The target was a DUF2188 domain-containing protein from Alphaproteobacteria.

Target sequence: MTGWTFDQPRNVACITCRSVVDGQPVLVVTHYEDDHSWAFLDGSEPDDATALLVAMSTVVDRHPDLHDISDLPPGWSAKRDAAGQPWSMRQLSEG

Starting nanobody (VHH) sequence: EVQLVESGGGVVQPGGSLRLSCAASGFTYSRDFTYWYRQAAGIERELIASINPKGDEVYVDSVKGRFTISRDNSENTMYLQMNSLRAEDTGLYYCARFEIRRRKRGIGDAGFSTYWGQGTLVTVSS

Predicted starting complex, target first:
């Protein structure tokens, strides 16, 4: 059993959406360069009015396959077509 | 300069109630997440409640049904109503705020401008 491998602790805030909190797969993961924060999204286009702020563990404990992407570097995003499919990573170009 | 000032902490018996306030100054943003952390001695900070700009509330299970987060955007003040307090609720309570910025290609530029207050102490004594 793997331990916690993210650069942010279990109790630090992350961005997500209601569907992910309710158990839908995470299909987009972003690790932000400026503050090392994480977003875990279902691949829809959430906006700040519908985004949720929860602890890292709230998402990752419900979706333990996310430990596979915990090495995503700051400034990168990863997406997949469905749970169990490979991640496709790209560097964010806003820098 | 952004400042957050918590107030309303104190000593209370188990089963009692307290209402915490978080007054903010020095910023003009209207579309923020706001949330409460708590920290007991020797333990990591625990995010316990948050509210998004639409008013959606999220709580950890240990406080759900007992605590209520609310926000008065016209006063730039957030509240935490704490009912049915237990000894394990003892700790320093901090409010926090950060701004989410949109990137040009959609939501993906979450600027964590997390601002912390000094904390307000809640002691639940048996």
């Amino acid at each position: 059993m793997t331990g916690w491998t993210f650069d942010q602790p279990r109790n630090v805030a992350c961005i997500t959406c209601r569907s992910v909190v309710d158990g839908q797969p995470v299909l987009v993961v972003t690790h932000y360069e400026d503050d090392h924060s994480w977003a875990f999204l279902d691949g829809s286009e959430p906006d700040d009015a519908t985004a949720l702020l929860v602890a890292m563990s709230t998402v990752v404990d419900r979706h333990p396959d996310l430990h596979d992407i915990s090495d995503l570097p700051p400034g990168w995003s990863a997406k997949r077509d469905a749970a169990g499919q490979p991640w496709s990573m790209r560097q964010l170009s806003e820098g | 300069e952004v400042q957050l000032v918590e107030s309303g902490g104190g000593v209370v018996q188990p089963g009692g109630s307290l209402r915490l306030s978080c007054a903010a100054s020095g910023f003009t943003y209207s579309r923020d997440f706001t949330y409460w952390y708590r920290q007991a001695a020797g333990i990591e900070r625990e995010l316990i409640a948050s509210i998004n700009p639409k008013g959606d509330e999220v709580y950890v299970d240990s406080v759900k049904g007992r605590f209520t987060i609310s926000r008065d955007n016209s006063e730039n003040t957030m509240y935490l109503q704490m009912n049915s307090l237990r000894a394990e609720d003892t700790g320093l309570y901090y409010c926090a705020r950060f701004e989410i910025r949109r990137r040009k290609r959609g939501i993906g530029d979450a600027g964590f401008s997390t601002y912390w207050g000094q904390g307000t102490l809640v002691t639940v004594s048996s």

Every structure and binding outcome here was predicted by computation, and nothing was measured.

The first design carried P53→Y + R103→T. The binder's P53, in CDR2, had grazed target D48, while R103, in CDR3, had no steady partner. Against the starting nanobody, this variant lost on predicted affinity. Y53 packed against target A49, and T103 stayed unengaged. Proline restricts the backbone, so replacing it may have loosened CDR2, but the two mutations were not separated.

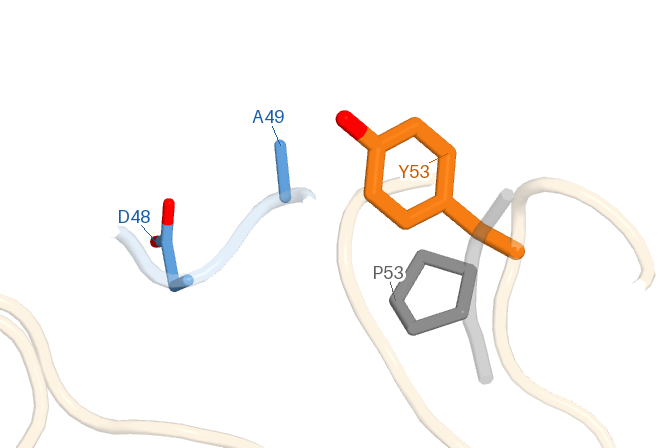
P53→Y beside target D48 and A49, with the old side chain in gray, the new one in orange and target residues in blue. The close-ups each come from a single predicted structure, whose polar contacts are dashed; the text counts only contacts that most of the models share.

R103→N + R105→L replaced two CDR3 arginines, of which only R105 had reached the target, lightly touching its E94. Predicted affinity was retained, and the starting nanobody remained the best design so far. N103 found no steady partner, and L105 brushed target Y32 and P46. Neither positive charge seemed essential in this setting.

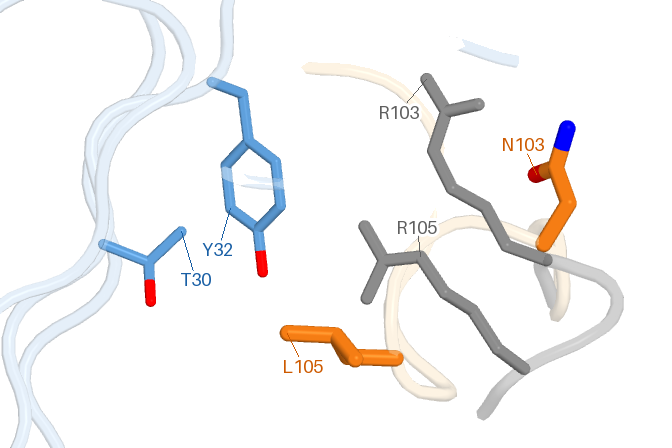
R103→N + R105→L with target T30 and Y32, the old binder laid onto the new pose.

Next came F33→M + Y35→R + S50→F. In CDR1, F33 had rested on target A51, L52 and L53, and Y35 on target L53, whose backbone also formed a hydrogen bond with S50 of CDR2. The predicted outcome was a large loss of affinity. The binder could no longer be placed with confidence, so its new contacts were unknown. All three mutations altered the surroundings of one target leucine, which plausibly disrupted that patch, though none could be blamed alone.

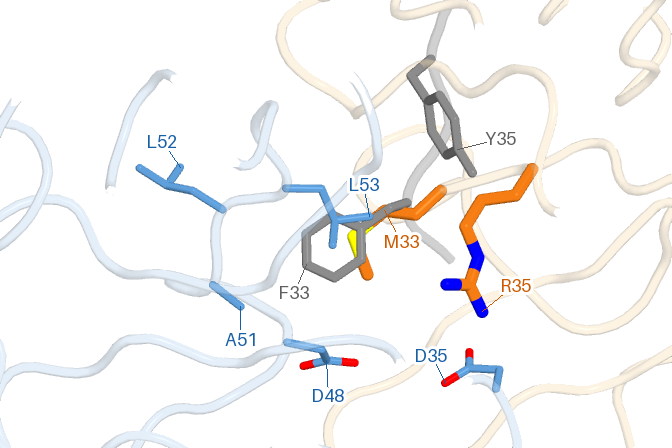
F33→M + Y35→R with target D35, D48, A51, L52 and L53.

G108→Q added a side chain to a CDR3 glycine that had skimmed target T30 and Y32. The variant showed essentially unchanged predicted binding and was not kept. Q108 packed against target V28 and made a backbone hydrogen bond to target T30. The pose also shifted: the binder's framework gained contacts with target P9, N11 and V12, while its V58 left target L52. These gains and losses may have offset one another.

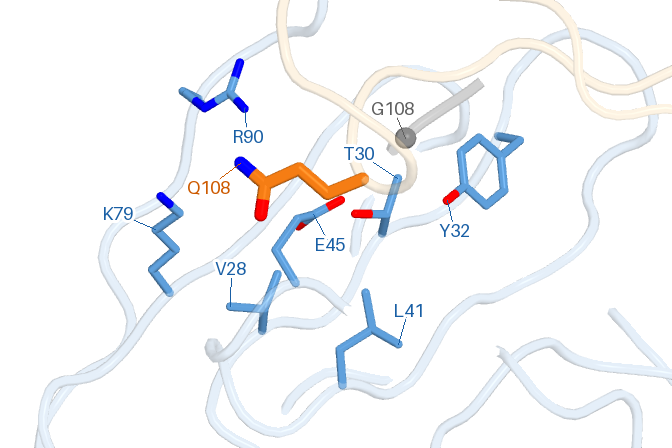
G108→Q with target residues including V28, T30, Y32 and L41.

K54→W put a bulky aromatic ring in CDR2, where the lysine had made only glancing contact with target A49. Following this mutation, the complex was predicted to be less stable than the starting one. No reliable pose emerged, so contacts could not explain the loss. A rigid indole may have been harder to accommodate than a flexible, charged chain.

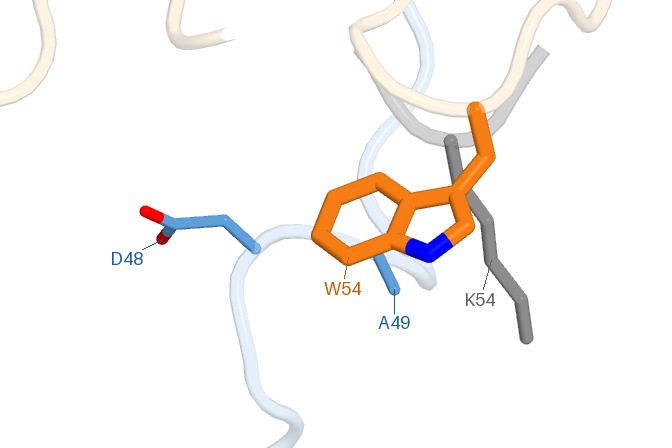
K54→W beside target D48 and A49.

S50→F + A110→R changed the serine that had bonded to the backbone of target L53, along with a CDR3 alanine lying loosely against target I15, Y32 and D35. The pair greatly weakened predicted binding and left the pose uncertain. Phenylalanine lacks serine's hydroxyl and needs much more room, so it probably suited a site close to the target backbone poorly. The arginine may have contributed too.

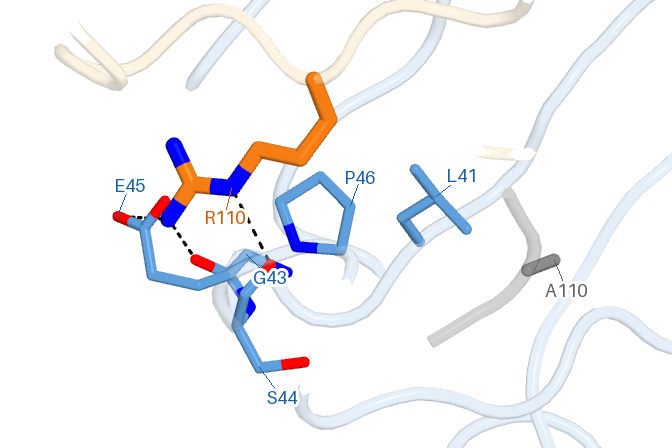
A110→R with target L41, G43, S44, E45 and P46, the old binder laid onto the new pose.

N52→L replaced the CDR2 asparagine that had formed hydrogen bonds with the backbone of target A49 and A51. Against the best design so far, still the starting one, the variant lost heavily on predicted affinity. Its position on the target was unresolved. Leucine is close to asparagine in size, but its side chain cannot form hydrogen bonds. Because this mutation came alone, it gave good reason to infer that the amide helped anchor CDR2 to this target segment.

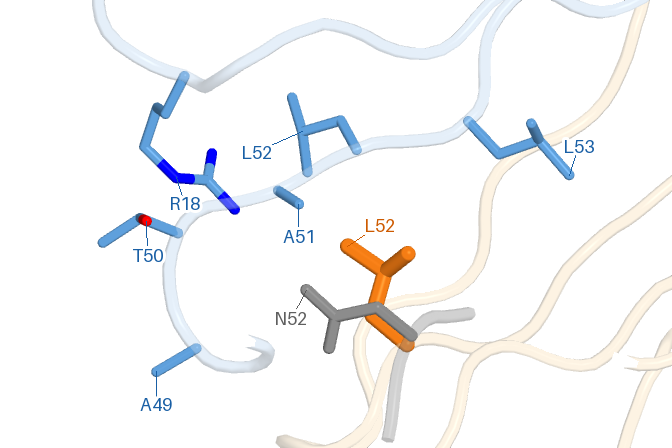
N52→L with target R18 and the stretch from A49 to L53.

D109→G removed a CDR3 aspartate that had only brushed target Y32. Predicted affinity improved, and this became the best design so far. G109 itself made light contact with target I15, D35 and S37. Elsewhere in the loop, binder R103 gained a salt bridge with target D34, and binder I107 a backbone hydrogen bond to target Y32. A carboxylate was probably unwelcome near these acidic and hydrophobic target residues, and removing it may have let the loop settle closer.

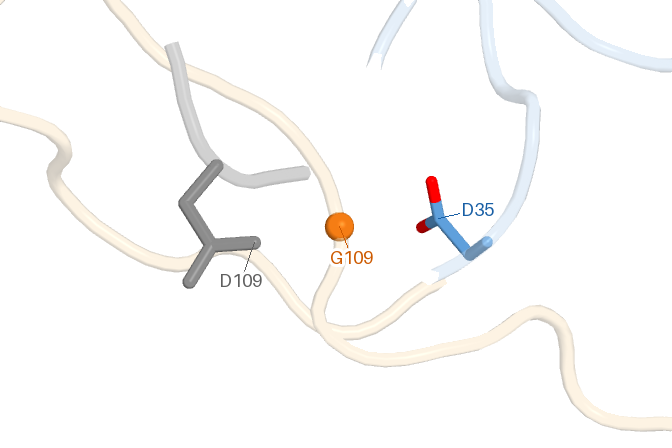
D109→G near target D35, the old binder laid onto the new pose.

With G109 carried forward, the next design added S50→F + K54→L + F98→H. Binder S50 had both packed against and hydrogen-bonded to target L53, K54 had leaned on target A49, and F98 of CDR3 had covered target I15 and L53. The prediction was a steep loss of affinity, with no dependable pose to inspect. Every design containing F50 had now fared far worse than its parent, which made that residue the leading suspect, although it was never tested alone.

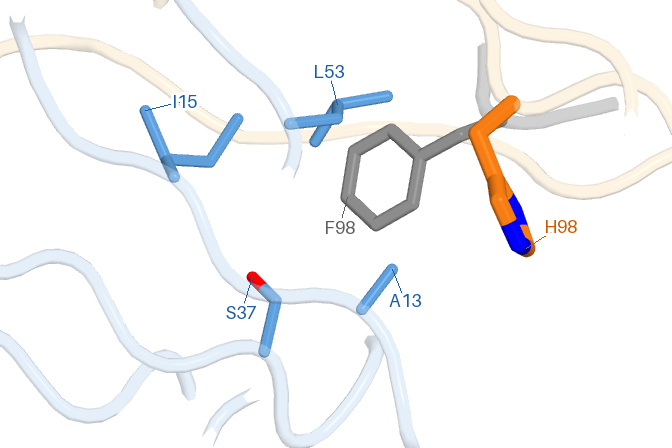
F98→H with target A13, I15, S37 and L53.

V58→I + F98→I altered two hydrophobic contacts, those of CDR2 V58 with target L52 and V54 and of binder F98 with target I15 and L53. The variant showed sharply reduced predicted binding. I58 kept the valine's partners, whereas I98 only grazed target A13 and L53. Losing the packing on target I15, with nothing to replace it, was a plausible cause, but crowding from the larger I58 could not be excluded.

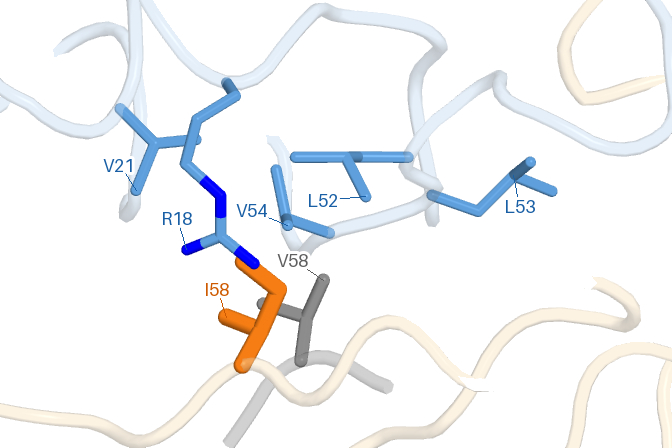
V58→I with target R18, V21, L52, L53 and V54.

V58→L + F98→S + R102→S changed the same two packing residues and a CDR3 arginine that had formed a salt bridge with target D48. Following these mutations, the modelled complex was much less stable than that of the best design so far. L58 held target L52 but not V54, S98 had no steady contact, and S102 scarcely reached target D48. The pose shifted, costing the binder its backbone hydrogen bonds from R45 to target N11 and from E57 to target R18, as well as the packing of R103 on target Y32. The penalty may have reflected several of these losses together.

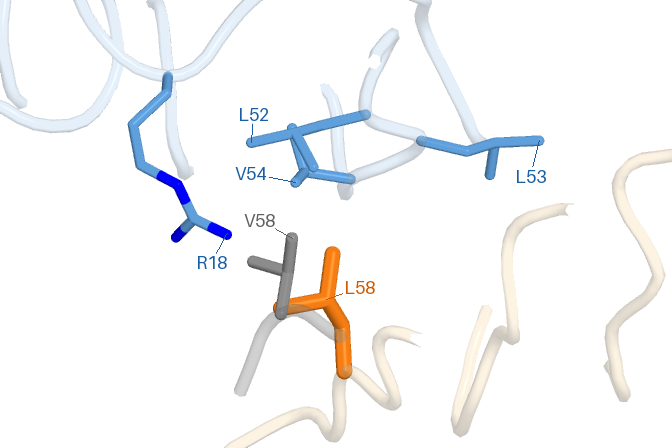
V58→L with target R18, L52, L53 and V54.

G111→M enlarged a CDR3 glycine that had made a backbone hydrogen bond to target D35. The mutation left predicted binding about the same and was not carried forward. M111 kept the bond and packed against target Q8, V12 and S37, while binder K104 gained a hydrogen bond to the backbone of target G95. The added contacts brought no clear benefit, perhaps because ordering a flexible side chain has its own cost.

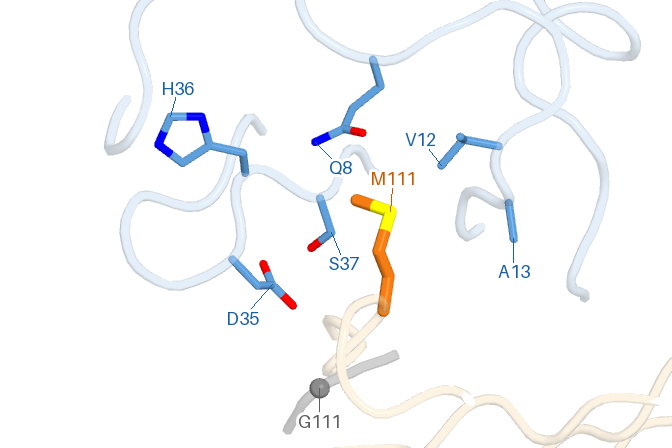
G111→M with target Q8, V12, D35 and S37 among those drawn, the old binder laid onto the new pose.

Y35→W widened the CDR1 ring that had rested on target L53. Against the best design so far, the variant lost on predicted affinity. W35 reached target A13 as well as L53, but binder F98 lost its packing on target I15. The larger ring may have displaced its neighbour, gaining one contact at the expense of a more useful one.

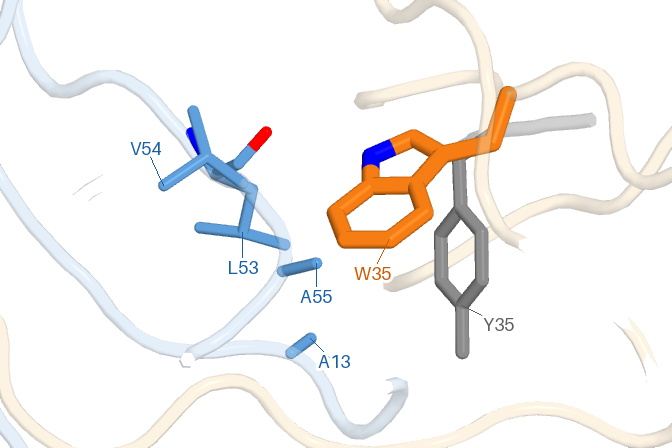
Y35→W with target A13, L53, V54 and A55.

G111→A added just a methyl group to the binder glycine that had bonded to target D35. Predicted affinity held level, and the glycine stayed. A111 made the same backbone hydrogen bond. Glycine, alanine and methionine all scored alike here, which suggested that this position worked mainly through its backbone.

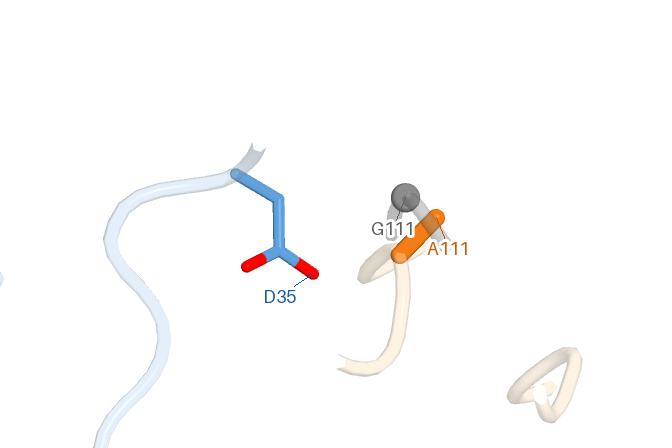
G111→A beside target D35.

E57→S + F98→H + G109→Y spanned CDR2 and CDR3. Binder E57 had made a backbone hydrogen bond to target R18, F98 had packed against target I15 and L53, and G109 had lightly touched target I15, D35 and S37. The predicted outcome was a gain of affinity, and all three mutations were carried forward. S57 kept the backbone bond, and H98 kept target L53. Binder Y109 and F33 now packed against target I15, although binder I107 lost its bond to target Y32. The tyrosine may have taken over part of the phenylalanine's role, but no single mutation could be credited.

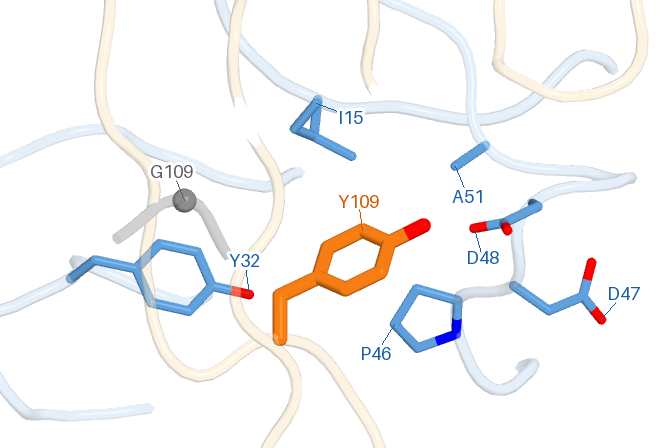
G109→Y with target I15, Y32, P46, D47, D48 and A51, the old binder laid onto the new pose.

On that background came H98→A + K104→R. Binder H98 had lain against target L53, and K104 in CDR3 had just reached target G95. The pair strengthened predicted binding, and both were kept. A98 only skimmed target L53, while R104 made a backbone hydrogen bond to target E94. Binder I100 gained packing on target I15 and L53, and binder V58 on target V21. In exchange, binder F33 lost target I15 and L52, and binder R101 lost a salt bridge with target D34. A small residue at position 98 may have been acceptable because I100 and Y109 now covered the hydrophobic patch, though the source of the gain was not isolated.

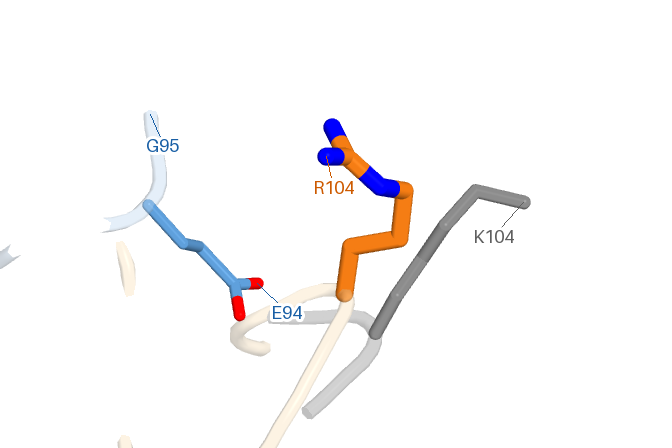
K104→R beside target E94 and G95.

This last design was the best overall, with far better predicted binding than the start and a confidently modelled interface. It differed from the start by E57→S + F98→A + K104→R + D109→Y.

Final sequence: EVQLVESGGGVVQPGGSLRLSCAASGFTYSRDFTYWYRQAAGIERELIASINPKGDSVYVDSVKGRFTISRDNSENTMYLQMNSLRAEDTGLYYCARAEIRRRRRGIGYAGFSTYWGQGTLVTVSS

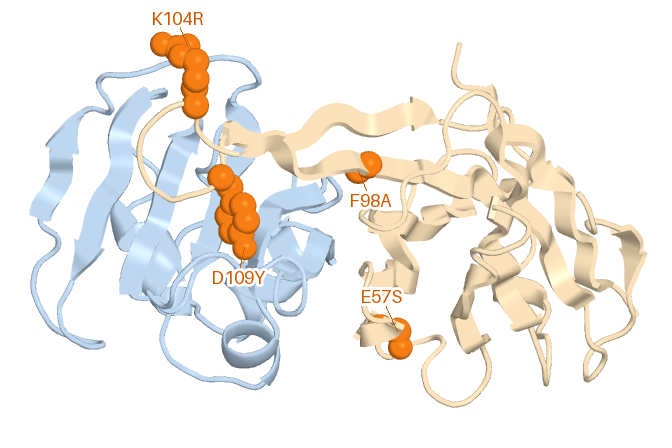
The whole final complex, with the target in pale blue, the binder in pale orange and the side chains that differ from the start as orange spheres.

Taken together, the predictions favored hydrophobic cover over the target's strand residues A13, I15, L52, L53 and V54. In the final binder, this came mainly from aromatic F33, Y35, Y109 and F112 and aliphatic L47, V58 and I100. Beside that patch, they favored small polar side chains at binder positions 50 and 52, able to bond to the target backbone. Charges were matched around the edge, with binder R31 and R102 facing target D48, R101 facing target D35, and D56 facing target R18, although these pairs were not tested individually. Binder positions 57, 104 and 111 contributed backbone hydrogen bonds, and positions 108 and 111 tolerated larger side chains without clear gain.

The predictions disfavored aspartate at binder position 109, leucine at 52, tryptophan at 35 or 54, and every combination containing phenylalanine at 50. Shrinking binder F98 while enlarging V58 also fared badly. A smaller residue at 98 appeared in improved designs only when V58 was intact and other side chains covered target I15.